Engineer: This site on a TniQ family protein from Paenibacillus mixes greasy side chains, charged ones and loop backbone. A nanobody has to cover the grease without stranding polar groups that give up their water.

The target is: MVMYGGMPLPYPDELLYSVITRYHLRMNNSSPKWTFRELFGTDYVIPTLDLPSHFDNLSPRSQIMCITSDQWIDEHTLYSYYAPFLPQSRSRQLKQMMRSNDGSGIHTLVGITASSMERNSELHFCPSCYEEDIQRFGEPYWHRVHQAVGVMVCPEHRIVLHRITHPVSDRHGLTVLPIARHLFQSHPLVLPIRERTHLLLH

The starting nanobody is: QVQLQESGGGLVQAGGSLRLSCAASAAISSLYAIGWYRQAPGKERAAAAAAILGAGTFAADSVKGRFTISRDNAKNTVYLQMNSLKPEDTAVYYCAARGLLRVSESYWGQGTQVTVSS

Predicted complex (target, then binder):
């Protein structure tokens, strides 16, 4: 159910960035800053793709009472891809920073782990998920697993992920996956040779 | 569901080596991560070393340079080579894995005891 005045429910495996982008478009705000102020209580926040902060502000403001800050972090960000490999104290500190109003040290805190797993600099999608999502939900969205470092192949459809050649940022500065396929072009990711022998598996 | 079975634990003198094996019921090339956690007496379970999709590896600071993780995809098996063992490496070692879509959920083996005598 989509509620006016509140953030829409996340789709399966949807990245928070994607939920915010869909919400922003539905509200037809002239600037993302107005959407961020509504959701976070301040317009100084620009949510990152991987490890955004301000979840203790976001959770109640979203008007989605069945999803806690911890659940947002665990299921709709890349936290669960990094946390198992950090010392327990650092994983707790990371989640606390993501809940808090001050996320400025998040990427420094994940340091060596993040540097051994290079961060993606662009958004990825599966063309088959794109079509399936439109059929199931009426719109495409950014899947979390497609953004995880090291994931080059869609785990459901077993095809190579794509990037958009000329990203369509609307005038609001958020990267949109357009509902009409003809409005954008994409290219498959280029795989290292060792990964080509394994990524089109099963 | 991924089932994991560890082997290769035992008693070894300080300075010695052991090789642990973890056989997986699913293709380890289809997992986001597979590796080893350990729990020493009186301590919390902690990650020791892991293989991560995209050919990355992780090793905890306390074992870097001494423990090496490797895998044999044809046998669906992950190995932990433990060299220069110290008494503080004494622990139950658990194989653990995480899937791509349900990365918040983990699969665990039953554990294998490693005891390093001084």
């Amino acid at each position: 159910m989509v509620m006016y005045g509140g953030m829409p429910l996340p789709y399966p495996d949807e990245l928070l960035y994607s939920v915010i982008t869909r919400y922003h478009l539905r509200m037809n705000n002239s600037s993302p800053k107005w959407t961020f102020r509504e959701l976070f209580g301040t317009d100084y926040v620009i949510p990152t793709l991987d490890l955004p902060s301000h979840f203790d502000n976001l959770s109640p403001r979203s008007q989605i009472m069945c999803i806690t800050s911890d659940q947002w972090i665990d299921e709709h960000t890349l936290y669960s891809y990094y946390a198992p490999f950090l010392p327990q104290s650092r994983s707790r500190q990371l989640k606390q920073m993501m809940r808090s109003n001050d996320g400025s040290g998040i990427h420094t805190l994940v340091g060596i782990t993040a540097s051994s797993m290079e961060r993606n600099s662009e958004l990825h999608f599966c063309p088959s998920c794109y079509e399936e999502d439109i059929q199931r939900f009426g719109e495409p969205y950014w899947h979390r697993v497609h953004q995880a470092v090291g994931v080059m192949v869609c785990p459901e459809h077993r095809i190579v992920l794509h990037r958009i050649t000329h990203p369509v940022s609307d005038r609001h500065g958020l990267t949109v996956l357009p509902i009409a396929r003809h409005l954008f072009q994409s290219h498959p990711l280029v795989l290292p040779i060792r990964e080509r022998t394994h990524l089109l598996l099963h | 569901q991924v089932q994991l079975q560890e082997s290769g634990g035992g008693l070894v003198q300080a300075g010695g080596s052991l090789r642990l094996s973890c056989a997986a019921s699913a293709a380890i090339s289809s997992l986001y991560a597979i590796g080893w956690y350990r729990q020493a007496p009186g301590k919390e379970r902690a990650a020791a070393a892991a293989a991560i999709l995209g050919a990355g590896t992780f090793a905890a600071d306390s074992v870097k340079g001494r423990f090496t993780i490797s895998r044999d995809n044809a046998k669906n098996t992950v190995y932990l080579q433990m060299n220069s063992l110290k008494p503080e490496d004494t622990a139950v070692y658990y194989c653990a894995a995480r899937g791509l879509l349900r990365v918040s959920e983990s699969y665990w083996g039953q554990g294998t005891q490693v005891t390093v005598s001084s």

Analyst: Every structure and binding effect here is computed, not measured. Numbering runs sequentially along each chain, not by an antibody scheme. Swaps are always in the binder, and each mutant is compared with the parent, the best design so far.

Engineer: Take glycine 54 to leucine, in CDR2. The glycine grazes the target's Gly150 and Glu195. A colleague thinks this mutant binds more poorly. Is that so?

Analyst: Yes, predicted binding is weaker, and no reliable pose emerges. A bulky, greasy side chain may fit badly here, or the loop may miss glycine's flexibility.

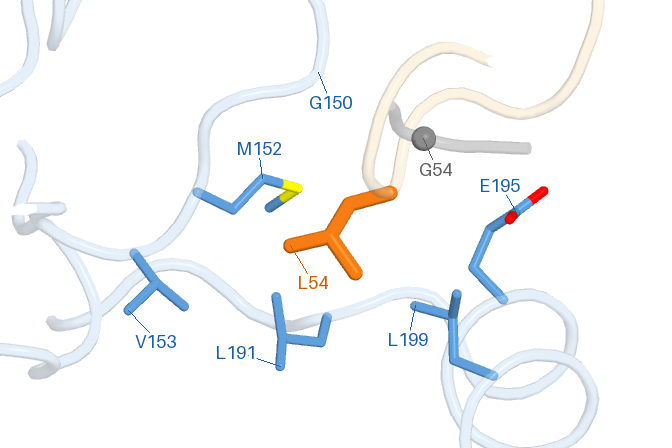
Glycine 54 to leucine near the target's Gly150 and Glu195, with the old side chain gray, the new one orange and target residues blue. These views use one predicted model apiece and draw its polar contacts as dashes; a bond that most other predictions lack is treated as absent in the text.

Engineer: Any benefit from alanine 55 to arginine with leucine 100 to arginine? Ala55 has no lasting contact. Leu100, in CDR3, rests on the target's Val145 and Pro155, and its backbone hydrogen-bonds to Tyr81.

Analyst: None. The pair is a large predicted liability, and the pose becomes uncertain. Burying a charge in Leu100's nonpolar spot is a plausible cause, though neither swap is isolated.

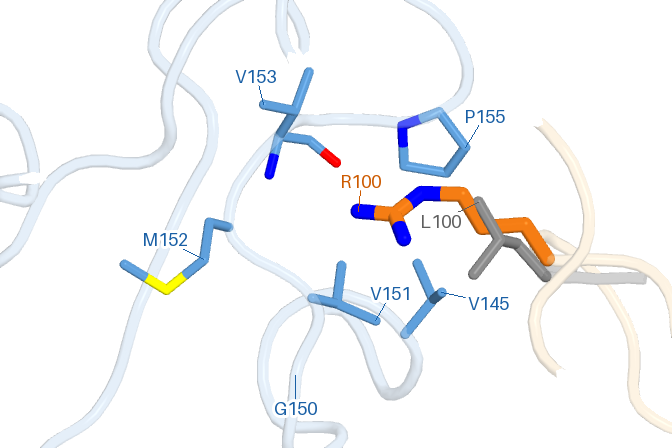
Leucine 100 to arginine, overlaid on the parent's pose, near the target's Val145 and Pro155.

Engineer: What's the verdict on tyrosine 32 to leucine with serine 104 to asparagine? Tyr32, in CDR1, lies against the target's Tyr81 and Val151 and hydrogen-bonds to the Val149 backbone. Ser104, in CDR3, bonds to the target's Glu75, Ser80 and Asp74 backbone.

Analyst: Unfavourable, with much weaker predicted binding and no dependable pose. Leucine lacks tyrosine's ring and hydroxyl, and asparagine may be too long for serine's hydrogen bonds. Either could be responsible.

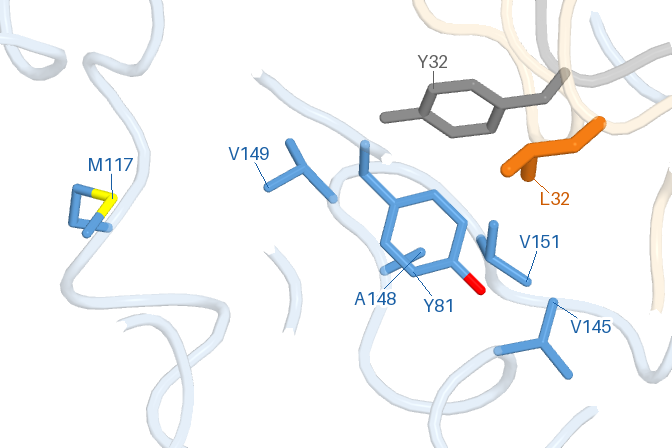
Tyrosine 32 to leucine beside the target's Tyr81, Val149 and Val151.

Engineer: Is phenylalanine 58 to asparagine bad news? That CDR2 ring sits against the target's Phe85.

Analyst: Yes, very bad news for predicted binding. The model cannot place this mutant with confidence. A small polar amide probably cannot replace the nonpolar surface that one aromatic ring offers another.

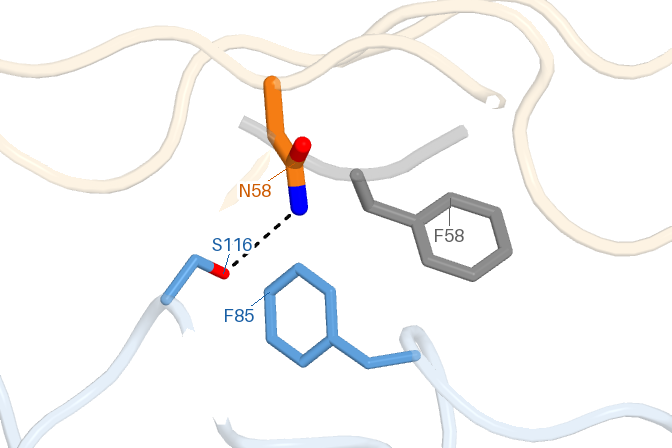
Phenylalanine 58 to asparagine near the target's Phe85 and Ser116.

Engineer: Tyrosine 32 to glutamate replaces the ring touching the target's Tyr81, Val149 and Val151. Does it bind more poorly, as my colleague suspects?

Analyst: Yes, far more poorly in the prediction, with no settled pose. Glutamate would put a charge among nonpolar groups, and its carboxylate cannot donate a hydrogen bond as the hydroxyl can.

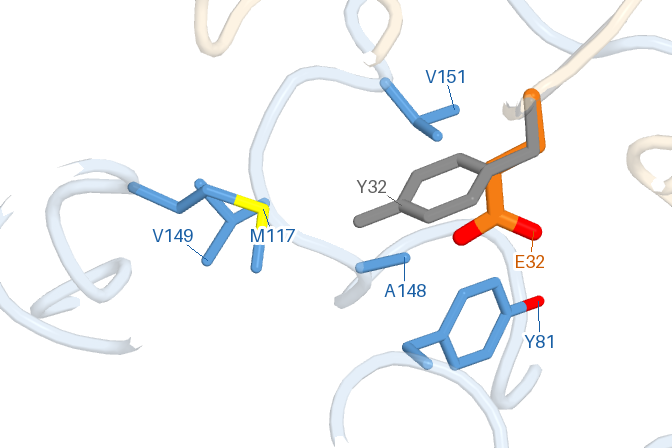
Tyrosine 32 to glutamate, overlaid on the parent's pose, near the target's Tyr81, Val149 and Val151.

Engineer: Any benefit from tyrosine 32 to glutamine, against those same target residues?

Analyst: None. Predicted binding falls sharply, and the pose is again unresolved. Glutamine is neutral and can donate hydrogen bonds, so charge alone cannot explain both losses. The ring's shape and reach probably matter.

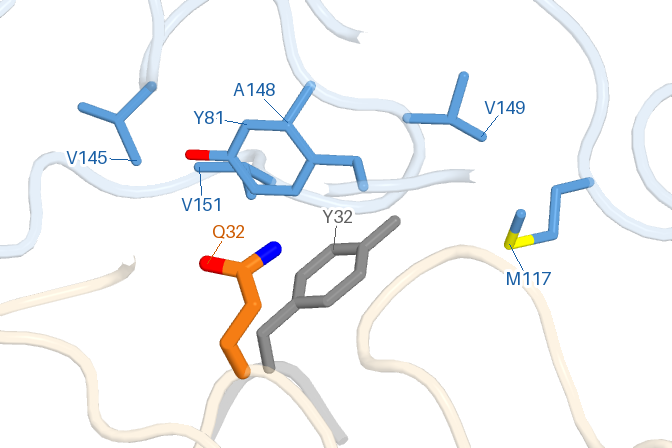
Tyrosine 32 to glutamine, overlaid on the parent's pose, near the target's Tyr81, Val149 and Val151.

Engineer: And the verdict on tyrosine 32 to glutamine with isoleucine 52 to leucine? Besides Tyr32's contacts, this involves a CDR2 residue touching the target's Phe85.

Analyst: Strongly unfavourable in the prediction, without a trustworthy pose. The glutamine does similar damage alone, so we learn only that Leu52 does not rescue it.

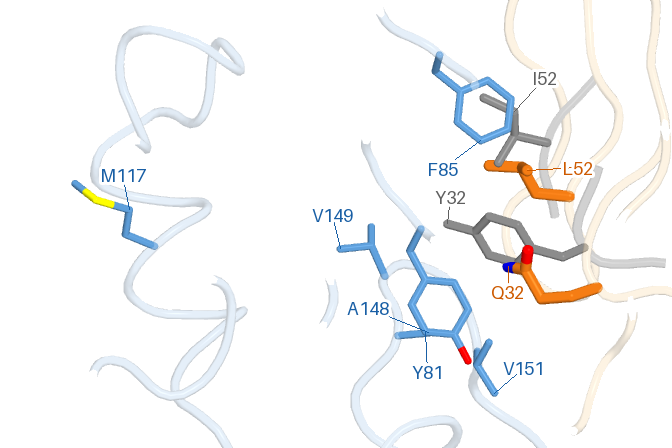
Tyrosine 32 to glutamine and isoleucine 52 to leucine, with the target's Tyr81, Phe85 and Val151.

Engineer: Is serine 29 to lysine with tyrosine 32 to aspartate bad news? Ser29, in CDR1, brushes the target's Leu201, and Tyr32 sits as before.

Analyst: Yes, computed binding is far weaker and the placement unclear. Losing the ring would fit the other mutants at position 32, but the lysine's share is unknown.

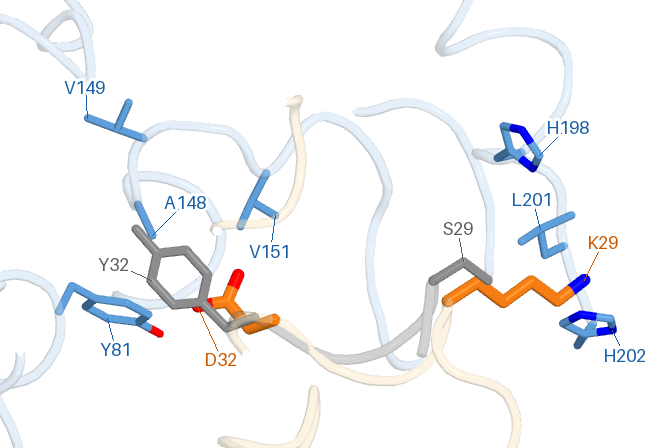
Tyrosine 32 to aspartate and serine 29 to lysine, overlaid on the parent's pose, near the target's Tyr81, Val151 and Leu201.

Engineer: Consider glycine 54 to aspartate with alanine 55 to arginine. Gly54 skims the target's Gly150 and Glu195, while Ala55 holds nothing steadily. Is my colleague right to expect poorer binding?

Analyst: No, it is predicted to bind more strongly, and becomes the parent. The pose shifts. Asp54 finds no stable partner, and Arg55 only grazes the target's Arg194 and Glu195. The binder's Tyr32 loses its Val149 bond and Val151 contact, and its Ala50 leaves Phe85. These contacts don't explain the gain, and neither swap can take sole credit.

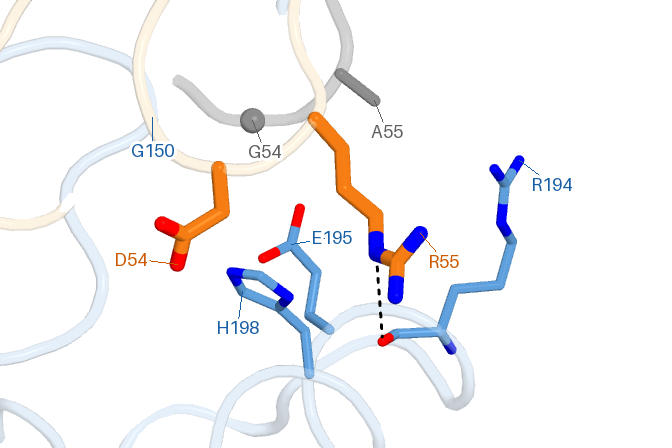
Glycine 54 to aspartate and alanine 55 to arginine near the target's Gly150, Arg194 and Glu195.

Engineer: Any benefit from aspartate 54 to leucine, where the aspartate has no consistent target contact?

Analyst: None. It is a large predicted liability, leaving no convincing pose. Leucine now fares worse than both glycine and aspartate here. Those two adopt tight turns more readily, so the cause may be loop shape.

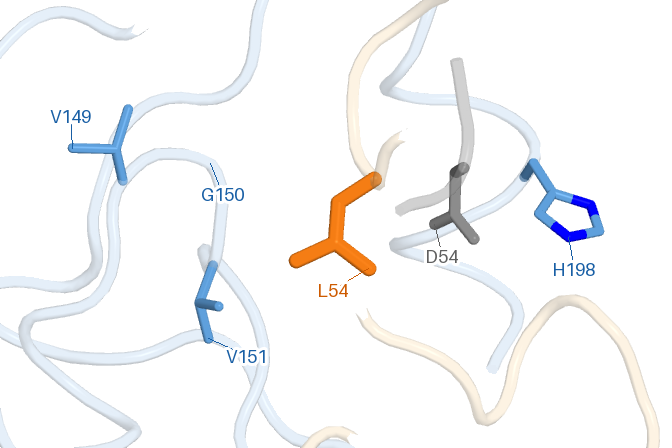
Aspartate 54 to leucine near the target's Val149, Gly150 and Val151.

Engineer: What's the verdict on leucine 101 to tryptophan? This CDR3 leucine touches the target's Val145, Pro155 and Glu156.

Analyst: Unfavourable, with weaker predicted binding. Trp101 keeps those contacts and adds a backbone hydrogen bond to the target's Arg144. The binder's Tyr32 regains its Val149 bond and Arg55 meets Arg196, but framework Arg45 loses a backbone bond to the target's Gln88. The contacts give no clear cause, though the larger ring may fit awkwardly.

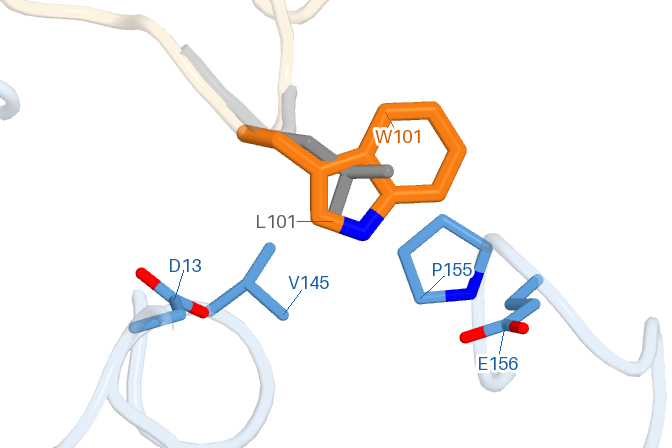
Leucine 101 to tryptophan beside the target's Val145, Pro155 and Glu156.

Engineer: Is valine 103 to proline bad news? The valine, in CDR3, leans on the target's Ser80 and Tyr81.

Analyst: No, the prediction is good news, and this mutant becomes the parent. Pro103 keeps both contacts and reaches the target's Arg144. The binder's Tyr32 recovers its Val149 bond and Val151 contact, while Leu101 leaves Glu156. Proline restricts the backbone, so it may hold CDR3 in a suitable shape.

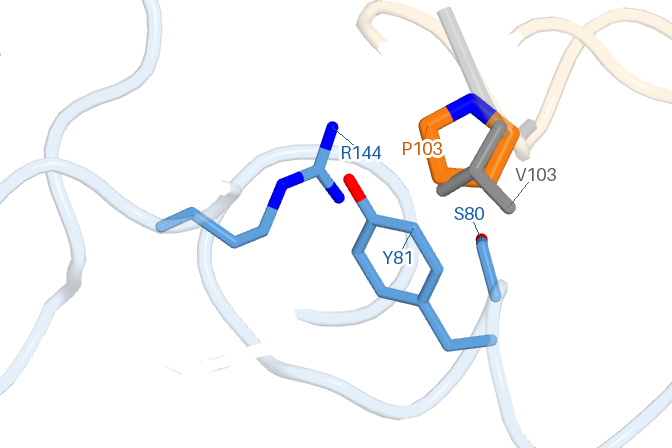
Valine 103 to proline against the target's Ser80, Tyr81 and Arg144.

Engineer: Take arginine 55 to alanine with arginine 98 to asparagine. Arg55 has no persistent contact in this parent, and Arg98, in CDR3, lies on the target's Pro84. Poorer binding, as my colleague thinks?

Analyst: No, predicted binding is comparable, so the parent stays. In a shifted pose, Ala55 touches the target's Gly150 and Asn98 hydrogen-bonds to the Ser80 backbone. The binder's Tyr32 adds packing against Ala148 and Val149. Neither arginine looks essential, although opposing effects could cancel.

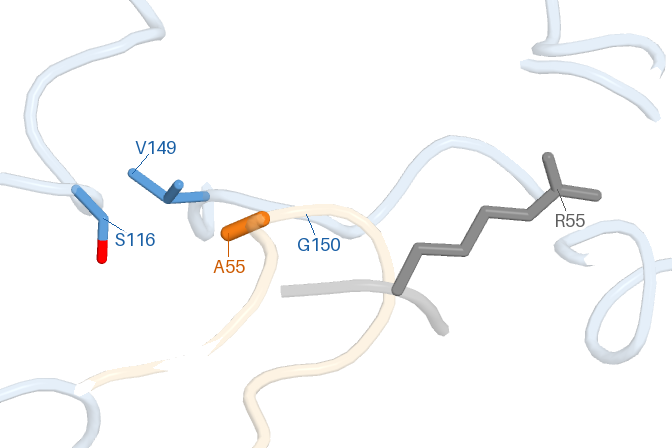
Arginine 55 to alanine, with the parent overlaid on the new pose, near the target's Val149 and Gly150.

Engineer: Any benefit from leucine 53 to arginine? This CDR2 leucine covers the target's Gly150 and Val151.

Analyst: Yes, a predicted benefit, making it the parent. Arg53 covers the same residues, probably with its hydrocarbon stem. The pose shifts: the binder's Asp54 now hydrogen-bonds to the target's Gly150 and Met152 backbones, and framework Ala47 meets Phe85. In exchange, Leu101 loses the target's Pro155, Pro103 loses Arg144, and Ser104 loses its Glu75 bond. The gain may come from seating CDR2 better along the target's loop.

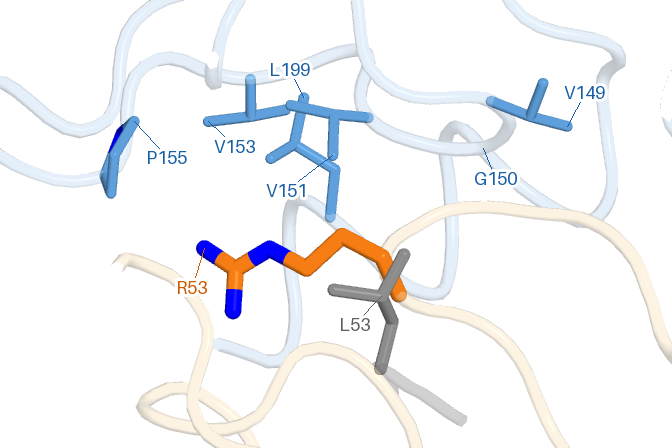
Leucine 53 to arginine beside the target's Gly150, Val151 and Val153.

Engineer: What's the verdict on glycine 56 to proline, at a CDR2 position with no regular target contact?

Analyst: Unfavourable, as predicted binding weakens. Pro56 just reaches the target's Glu195. In the framework, Tyr37 gains contact with the target's Pro84, and Glu44 with Pro87 and the Ser89 backbone. But the binder's Arg53 leaves Gly150, and Arg55 loses its backbone bond to Gly150 and its Met152 contact. Proline probably bends CDR2 away from that loop.

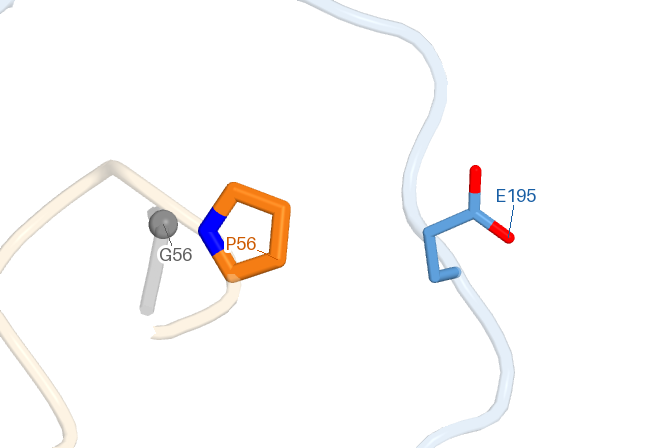
Glycine 56 to proline, with the parent overlaid on the new pose, near the target's Glu195.

Engineer: Which design comes out best overall?

Analyst: The one carrying leucine 53 to arginine, glycine 54 to aspartate, alanine 55 to arginine and valine 103 to proline. It is predicted to bind far better than the start, with a confidently modelled interface.

Its sequence is: QVQLQESGGGLVQAGGSLRLSCAASAAISSLYAIGWYRQAPGKERAAAAAAIRDRGTFAADSVKGRFTISRDNAKNTVYLQMNSLKPEDTAVYYCAARGLLRPSESYWGQGTQVTVSS

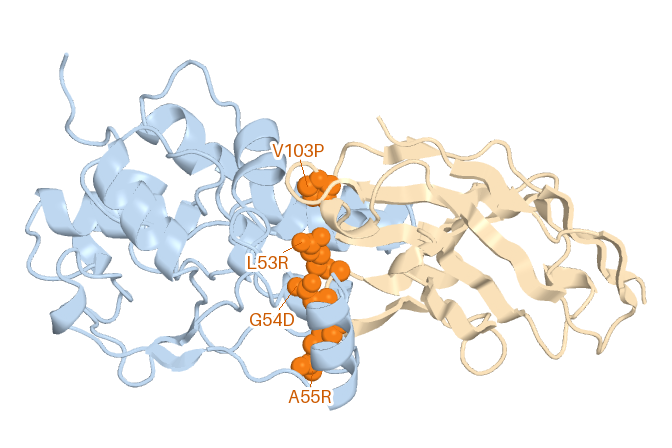
The whole final complex, with the target pale blue, the binder pale orange and side chains that differ from the start as orange spheres.

Engineer: So what does this target want from a binder?

Analyst: The predictions favor aromatic residues at two binder positions: Tyr32 against the target's Tyr81, Val151 and Val149 backbone, and Phe58 against its Phe85. In CDR3 they favor leucines at 100 and 101 over the target's Val145, though the evidence at 100 comes from a paired swap, and proline at 103 against Ser80 and Tyr81.

They also favor a CDR2 that follows the target's loop from Gly150 to Val153, with Arg53 packing on it and Asp54 hydrogen-bonding to its backbone. The binder's Arg55 bonds there through its own backbone, so that side chain may be negotiable. The predictions argue against polar replacements for either aromatic ring, leucine at 54, proline at 56, tryptophan at 101 and, less certainly, arginine at 100.